# Side-chain changes in a minibinder designed against a Nocardioides acetyltransferase

The starting design is a 70-residue, three-helix minibinder that rests its first two helices against a GNAT family N-acetyltransferase from Nocardioides. All structures and binding effects described here are inferred by computation; none is measured.

Target sequence: MSGARRGVRRSSATMGVMHDFHVVDPSSPPARWAMEQYFSEIGQAFGFEAGSALDDAVQAYAPPRGLFVLAGPDDEPVACGAVQFLDRDRGEIKRMWVAPWARGRGLAAALLAYLEGLIRESGRGQSLLDTNSSLTVAVSLYESRGYHRVEDYNGNADADVWFAKDLD

Starting binder sequence: MEFEERLDRIFKRVAENFEYAVEDEGFSAEELVNMLRYYLKIYSPSISDPEERREFIRRAREIIEEIENQ

The predicted pose of the binder on its target:
Amino acid sequence: MSGARRGVRRSSATMGVMHDFHVVDPSSPPARWAMEQYFSEIGQAFGFEAGSALDDAVQAYAPPRGLFVLAGPDDEPVACGAVQFLDRDRGEIKRMWVAPWARGRGLAAALLAYLEGLIRESGRGQSLLDTNSSLTVAVSLYESRGYHRVEDYNGNADADVWFAKDLD
Amino acid sequence: MEFEERLDRIFKRVAENFEYAVEDEGFSAEELVNMLRYYLKIYSPSISDPEERREFIRRAREIIEEIENQ
């Protein structure tokens, strides 16, 4: 992680979205690096070891099962996220991460909207995600963007709250 | 070299995921082709080198045609 580099140059314009989100190969070095940042933050917060989860994620977020997304140039990723297609009707948003130096500028909300767009454009009408209720900023974001609580749909032992949103 | 090797890995992974999606998730071949066409549309713009982008598109279309002809 480069603490000297600043992602602030990618600050959004007044209309909210000036982000270069793009679908990438999840096994590419920039994607792997971003996923490692995600797992490192989760591991520090919850005491998890990121081990083989990276290799499983590479397979899960490849077509046709899923898609992986970066923001920022390959040598300076500032965000990532993934979609996993659960079935014909539903997509699940996973692995949302925004680099610490890029936070506070609406990038997480823009990323969420972009991932929802991928699910909608794939012909699916529902977006799902899970999280931990202690991540109050994330929970507030999802609720403010139209997500509502649902029953546990995936059996993820690391989550305690599940959300869904109907896409138009 | 690096692009070609990465491209091989990408499409090998796609093939493995097709097998899984059909057998374990119940996806039809038509649904999987639609997902590959979608992937072709959204990923190709992120390949900045025009020659590499053309090769990605060519390989993806070959796979789609093979599936549609099966």
């Amino acid at each position: 992680m480069s603490g000297a580099r600043r992602g602030v140059r990618r600050s959004s314009a007044t209309m909210g979205v000036m982000h270069d989100f793009h679908v990438v190969d999840p096994s590419s070095p920039p994607a792997r690096w971003a996923m490692e940042q995600y797992f490192s933050e989760i591991g520090q917060a919850f005491g998890f070891e990121a081990g083989s989860a990276l290799d499983d994620a590479v397979q899960a977020y490849a077509p046709p099962r899923g898609l992986f997304v970066l923001a920022g140039p390959d040598d300076e990723p500032v965000a990532c996220g993934a979609v996993q297609f659960l079935d014909r009707d539903r997509g699940e948003i996973k692995r949302m991460w925004v680099a610490p130096w890029a936070r506070g500028r609406g990038l997480a909300a823009a990323l969420l909207a972009y991932l929802e767009g991928l699910i909608r454009e794939s012909g699916r009408g529902q977006s799902l995600l899970d999280t931990n209720s202690s991540l109050t900023v994330a929970v507030s974001l999802y609720e403010s963007r139209g997500y509502h609580r649902v029953e546990d749909y995936n059996g993820n032992a690391d989550a305690d709250v599940w959300f869904a949103k109907d896409l138009d | 070299m690096e692009f070609e090797e990465r491209l091989d890995r990408i499409f090998k992974r796609v093939a493995e995921n097709f097998e899984y999606a059909v057998e374990d998730e119940g996806f039809s071949a038509e649904e999987l082709v639609n997902m590959l066409r979608y992937y072709l549309k959204i990923y190709s713009p992120s390949i900045s080198d025009p020659e590499e982008r053309r090769e990605f598109i060519r390989r993806a279309r070959e796979i789609i045609e093979e599936i549609e002809n099966q």

Helix 1 of the binder runs past the target's Asp25, Val58 and Gln59 to the loop spanning Ala62 to Arg65. Helix 2 lies across the target's Val23, Pro64, Leu67, Phe85 and Arg88 and reaches the helix bearing Leu118, Glu121 and Ser122. Each variant is compared with the parent sequence, meaning the best design up to that point.

## Lys41Arg/Ser46Gln

Lys41Arg/Ser46Gln is a better predicted binder than the starting design. In helix 2, Lys41 has no stable contact, and arginine only grazes the target's Glu121. Gln46 keeps the hydrogen bond that serine makes to the target's Val23 backbone. The gain may arise elsewhere, as the binder's Glu16 now hydrogen-bonds to the target's Gln59 and its Glu25 forms a salt bridge with Arg65. Both mutations enter the parent sequence.

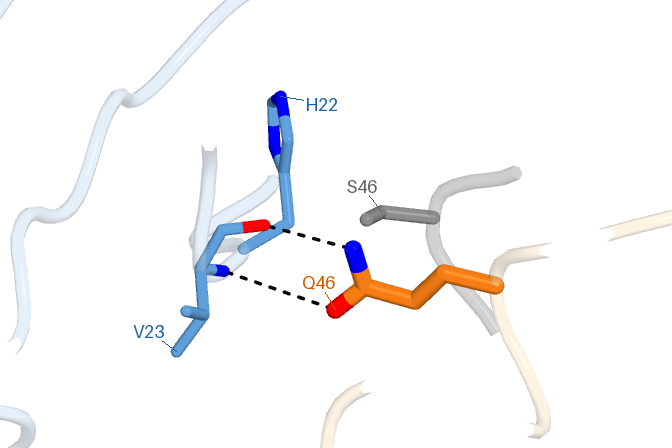
Ser46Gln beside the target's His22 and Val23, with the old side chain in gray, the new one in orange and target residues in blue. Each close-up shows one of several predicted models, with close polar atoms joined by dashes; a bond that most other predictions lack is treated as absent in the text.

## Arg9Lys/Tyr43Leu

With Arg9Lys/Tyr43Leu, predicted affinity decreases. In the parent sequence, Arg9 of helix 1 brushes the target's Ser27, and Tyr43 of helix 2 brushes Val23. The variant cannot be placed reliably on the target, and such light contacts do little to explain why.

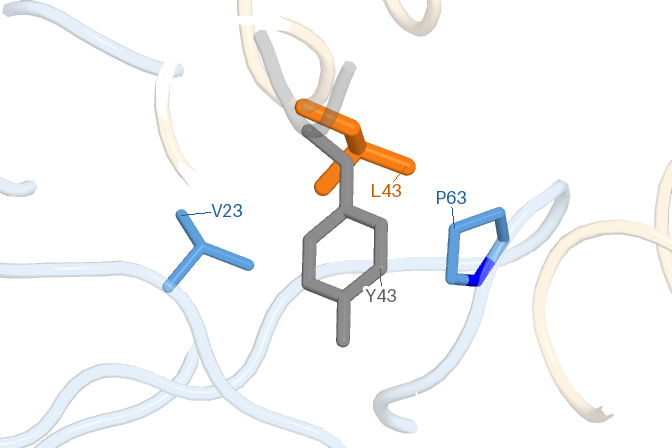
Tyr43Leu with the target's Val23 and Pro63.

## Leu36Met/Tyr38Gln

Leu36Met/Tyr38Gln gives a large predicted loss, and its binding mode is uncertain. Both sites are in helix 2. Leu36 rests against the target's Pro64, while Tyr38 lies against Glu121 and Ser122 and hydrogen-bonds to the Leu118 backbone. Methionine remains hydrophobic, whereas glutamine lacks the ring and reach of tyrosine, making position 38 the likelier cause.

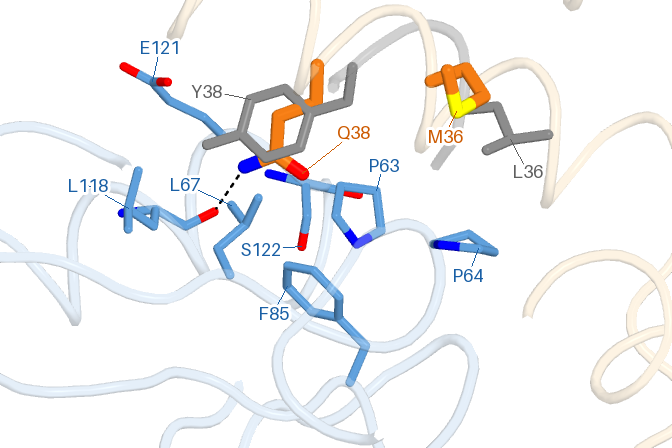
Leu36Met/Tyr38Gln with the target's Pro63, Pro64, Leu67, Phe85, Leu118, Glu121 and Ser122.

## Val14Thr/Met35Asp

The Val14Thr/Met35Asp variant is predicted to bind much more weakly. Val14 in helix 1 contacts the target's Pro63, and Met35 in helix 2 contacts Pro64, Phe85 and Ser122. Both mutations bring polar groups to largely nonpolar contacts, but with no dependable model of the complex, their effects cannot be separated here.

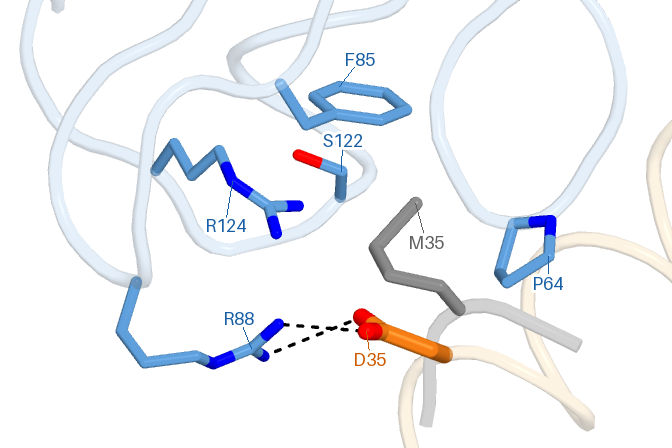
Met35Asp with the target's Pro64, Phe85, Arg88, Ser122 and Arg124.

## Leu32Lys/Tyr38Ser

Predicted affinity decreases sharply for Leu32Lys/Tyr38Ser, and no clear docking arrangement emerges. Lysine puts a charge where Leu32 of helix 2 meets the target's Pro64. Serine is probably too short to replace tyrosine's contacts along the target's Leu118 helix. Both replacements of Tyr38 thus accompany large losses, although neither is tested alone.

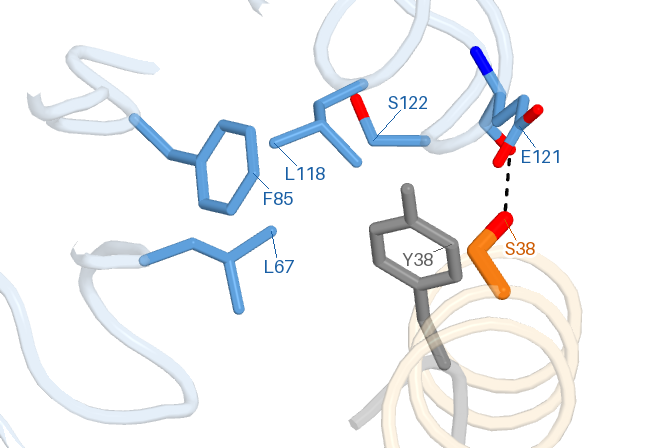
Tyr38Ser with the target's Leu67, Phe85, Leu118, Glu121 and Ser122.

## Glu31Tyr/Tyr39Ala

Glu31Tyr/Tyr39Ala is a far poorer predicted binder, with an unresolved position on the target. In helix 2 of the parent sequence, Glu31 forms a salt bridge with the target's Arg88, and Tyr39 covers Pro63 and Leu67. The mutations remove a complementary charge and most of a large hydrophobic side chain, and either could account for the loss.

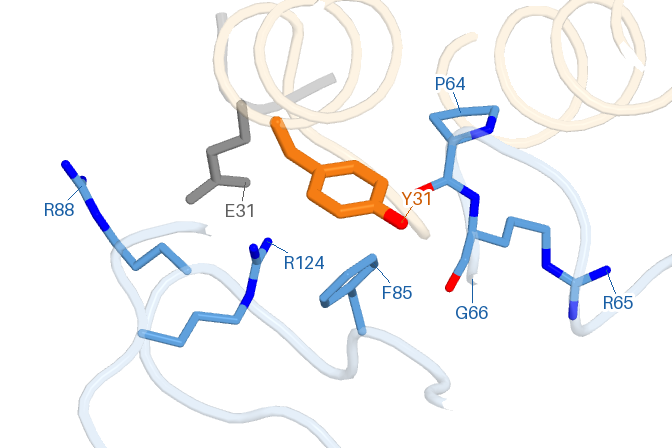
Glu31Tyr, with the variant overlaid on the parent's pose, near the target's Pro64, Arg65, Gly66, Phe85, Arg88 and Arg124.

## Arg13His/Glu25Lys

Arg13His/Glu25Lys results in a predicted loss. Arg13 in helix 1 forms a salt bridge with the target's Asp25, hydrogen-bonds to Ser27 and lies along Val58, Gln59 and Ala62. Histidine still contacts Val58 and Ala62 and hydrogen-bonds to Gln59, but loses the links to Asp25 and Ser27. Reversing the charge of the binder's Glu25, later in that helix, breaks the salt bridge with the target's Arg65 and leaves lysine skimming Leu86. The missing charge pairs plausibly explain the result.

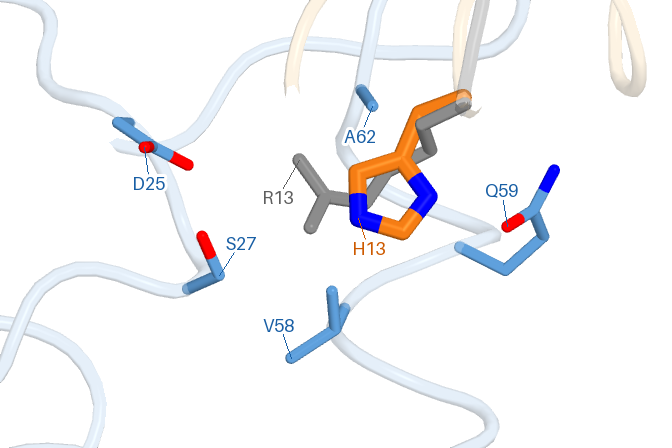
Arg13His with the target's Asp25, Ser27, Val58, Gln59 and Ala62.

## Met35Asp/Glu52Asp

Met35Asp/Glu52Asp is predicted to bind much more tightly. Asp35 gives up methionine's contact with the target's Ser122, stays against Pro64 and Phe85, and adds a salt bridge to Arg124. Position 52 in helix 3 makes no lasting target contact with either side chain. The binder's Tyr38 gains contact with Phe85, its Glu16 loses the bond to Gln59, and its Ala21 and Phe27 replace Asn17 and Tyr20 against Arg65.

The new salt bridge is the likeliest source of the gain, though Met35Asp is not isolated. Aspartate is evidently acceptable here, which casts suspicion on Val14Thr, or its pairing with Asp35, in the earlier loss. Both Met35Asp and Glu52Asp are carried forward.

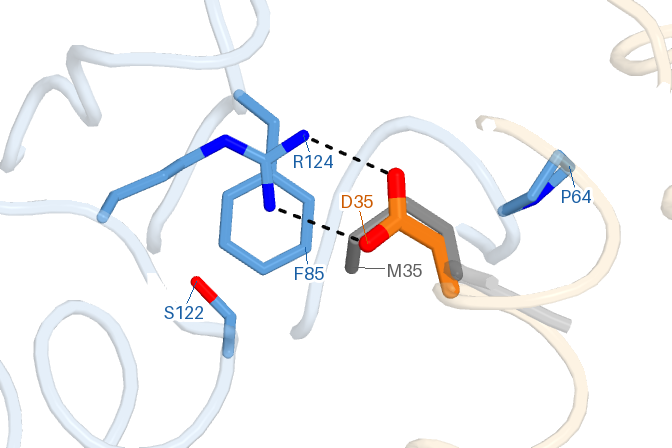
Met35Asp with the target's Pro64, Phe85, Ser122 and Arg124.

## Asn17Thr/Gln46Trp

A large predicted loss follows Asn17Thr/Gln46Trp, for which no trustworthy complex is obtained. Asn17 in helix 1 hydrogen-bonds to the target's Gln59 side chain and to the backbone of Gln59, Ala62 and Pro63. Its amide can both donate and accept hydrogen bonds, in a geometry that the shorter, branched threonine is unlikely to match. Tryptophan may also be too bulky where Gln46 meets the target's His22 and Val23.

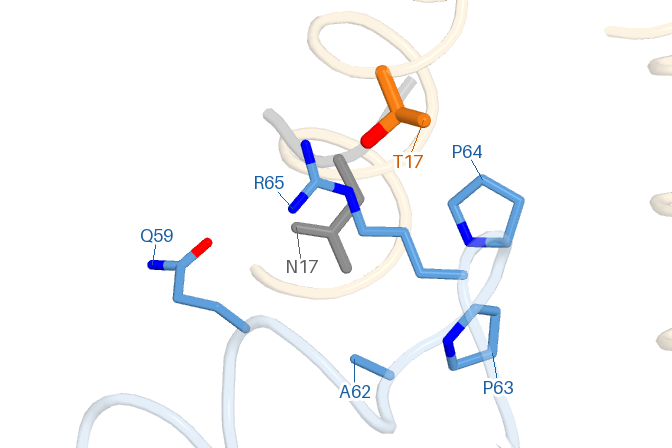
Asn17Thr with the target's Gln59, Ala62, Pro63, Pro64 and Arg65.

## Arg13Ile/Asp35Glu

For Arg13Ile/Asp35Glu, predicted affinity decreases greatly, and the binder's placement is uncertain. Isoleucine could suit the target's Val58 and Ala62 but cannot reproduce arginine's salt bridge with Asp25. Glutamate keeps the charge that pairs with the target's Arg124, yet its extra methylene may fit poorly beside Pro64 and Phe85.

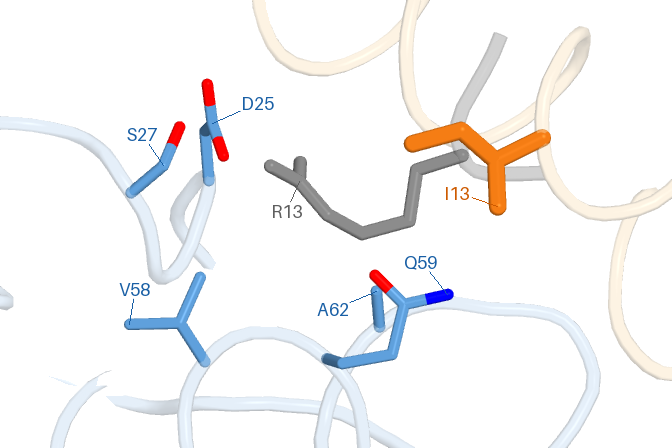
Arg13Ile, with the variant overlaid on the parent's pose, near the target's Asp25, Ser27, Val58, Gln59 and Ala62.

## Arg9Lys/Glu68Lys

Predicted affinity increases with Arg9Lys/Glu68Lys. Arg9 only skims the target's Asp25 and Ser27, and lysine has no persistent contact; nor does either residue at position 68 in helix 3. Elsewhere, the binder's Glu16 regains its bond to Gln59, its Asn17 and Tyr20 return to Arg65 in place of Ala21 and Phe27, and its Glu31 loses the salt bridge with Arg88.

The mutated sites' contacts do not explain the gain. It does suggest that Tyr43Leu was the more harmful partner in the earlier Arg9Lys variant. Arg9Lys and Glu68Lys join the parent sequence.

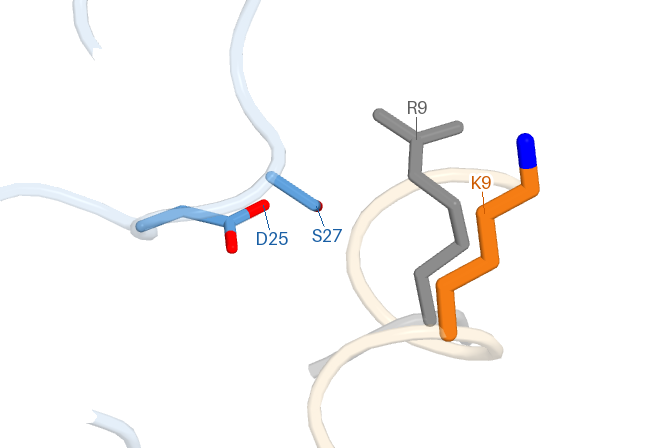
Arg9Lys with the target's Asp25 and Ser27.

## Tyr43Leu/Pro50Gly

Tyr43Leu/Pro50Gly is a much poorer predicted binder. Tyr43 now sits against the target's Val23, which leucine scarcely reaches. Position 50 in helix 3 stays clear of the target, although glycine could loosen the binder's fold. Helix 1 also loses the contacts of Arg13 and Glu16 with the target's Gln59 and of Val14 with Pro63. Tyr43Leu has now accompanied losses with different partners, suggesting that the ring matters.

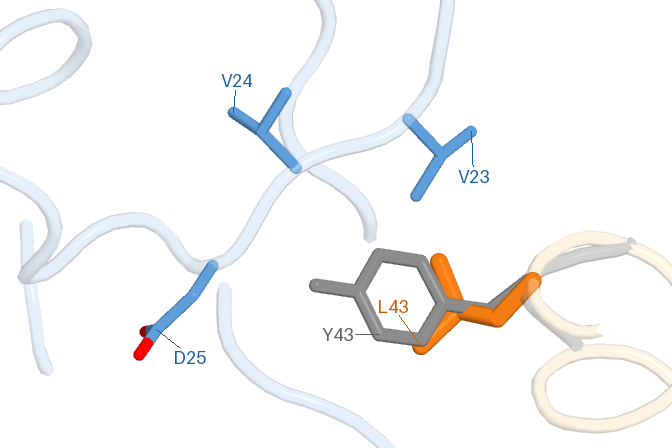
Tyr43Leu with the target's Val23, Val24 and Asp25.

## Arg13Gln/Tyr39Val

The Arg13Gln/Tyr39Val variant is predicted to bind far more weakly. Gln13 retains neither the salt bridge with the target's Asp25 nor the contacts with Val58, Gln59 and Ala62. Val39 keeps tyrosine's contact with Pro63 and adds Pro64. However, the binder's Val14 leaves Pro63, Glu16 loses its bond to Gln59, and Asn17 loses its bond to the Gln59 backbone, suggesting that helix 1 is less firmly seated.

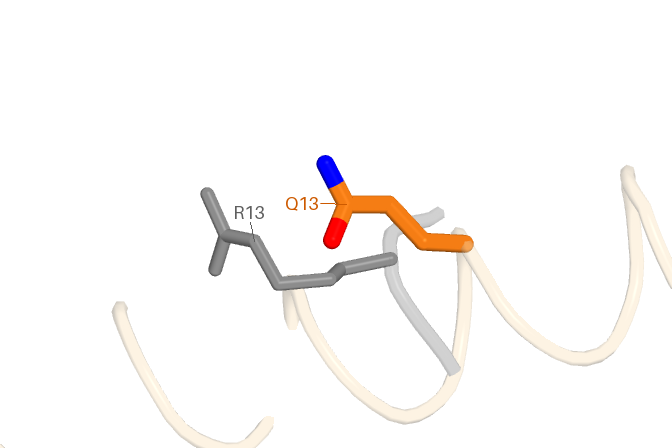
Arg13Gln, with the parent binder overlaid on the variant's pose and no target residue near enough to be drawn.

## Ile10Phe/Arg13Gln

Ile10Phe/Arg13Gln brings a predicted loss. In helix 1, Phe10 keeps isoleucine's contact with the target's Asp25 and extends to Pro63, while Gln13 holds only Val58. The same contacts of the binder's Val14, Glu16 and Asn17 disappear as in the preceding variant. This recurrence points to the shared Arg13Gln, whose neutral amide cannot form the Asp25 salt bridge.

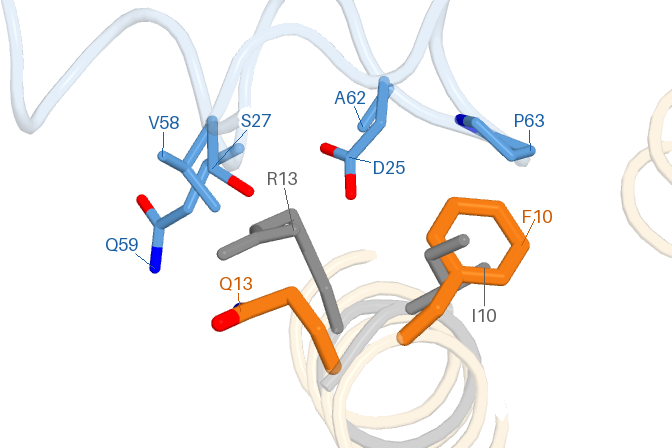
Ile10Phe/Arg13Gln with the target's Asp25, Ser27, Val58, Gln59, Ala62 and Pro63.

## Ile10Leu/Glu25Gln

With Ile10Leu/Glu25Gln, the design is predicted to bind more weakly. Leu10 makes only marginal contact with the target's Asp25, where isoleucine sits closely. The binder's Gln25 reaches the target's Arg65 through a hydrogen bond instead of a salt bridge. As with Glu25Lys, the missing negative charge is a plausible contributor.

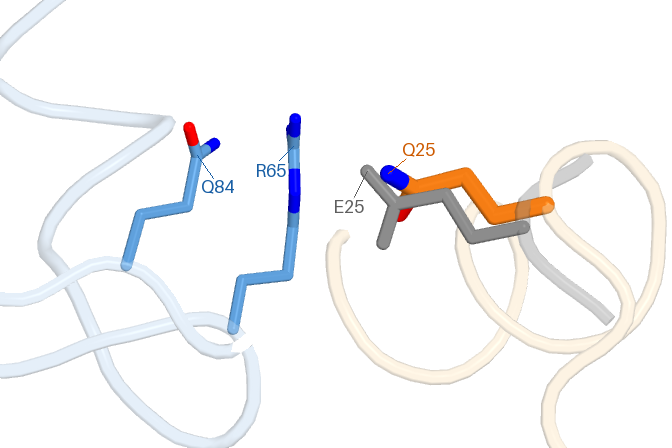
Glu25Gln with the target's Arg65 and Gln84.

## Tyr20Asn/Glu55Leu

Tyr20Asn/Glu55Leu is a poorer predicted binder. Tyr20 in helix 1 lies against the target's Arg65, a favorable neighbor for an aromatic ring, and asparagine loses this contact. Position 55 in helix 3 is off the interface before and after. The binder's Ala21 and Phe27 move against Arg65 as Asn17 leaves it. The large gain with Met35Asp/Glu52Asp involved a similar exchange, so the contacts explain this loss only partly.

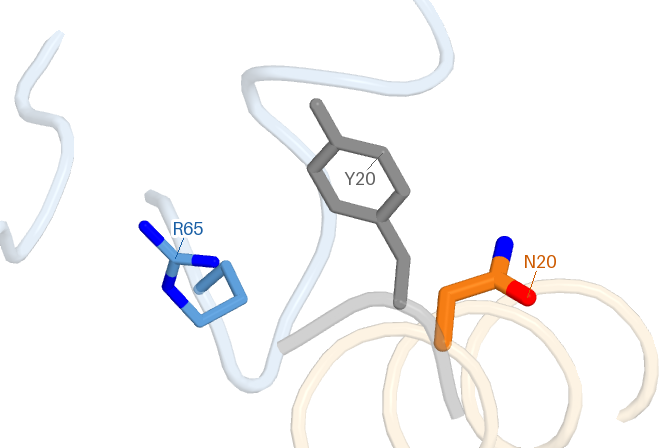
Tyr20Asn with the target's Arg65.

## The final design

The best design carries Arg9Lys/Met35Asp/Lys41Arg/Ser46Gln/Glu52Asp/Glu68Lys. It is a far better predicted binder than the starting design, and its interface is modelled with confidence.

Final binder sequence: MEFEERLDKIFKRVAENFEYAVEDEGFSAEELVNDLRYYLRIYSPQISDPEDRREFIRRAREIIEEIKNQ

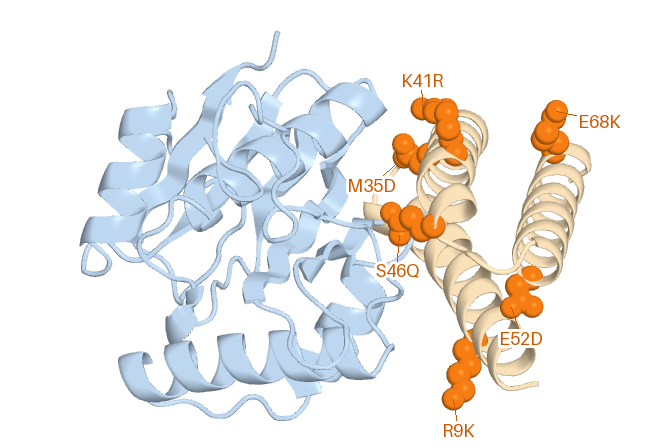
The final complex, with the target in pale blue, the binder in pale orange and side chains that differ from the start as orange spheres.

## What the predictions favor against this target

The predictions favor complementary charges around a largely nonpolar center, although paired mutations make each assignment an inference. The binder's Arg13 pairs with the target's Asp25, and every variant replacing it loses predicted affinity. The target's arginines suit acidic partners: the binder's Glu25 for Arg65 and the short Asp35 for Arg124. The binder's Asn17 supplies an amide for the target backbone at Gln59, Ala62 and Pro63.

In the center, the models favor hydrophobic binder residues, with Val14 and Tyr39 on the target's Pro63 and Leu32 and Leu36 on Pro64. The binder's Tyr38 offers a ring and a hydroxyl to the target's Leu118 helix, and its Tyr43 and Gln46 hold Val23.

The predictions argue against shrinking the interface tyrosines, removing the charges at binder positions 13 and 25, adding bulk at 46, or making 14 and 32 polar. A charge at the edge of the nonpolar patch can be favorable when, as with Asp35, the target offers an opposite charge within reach.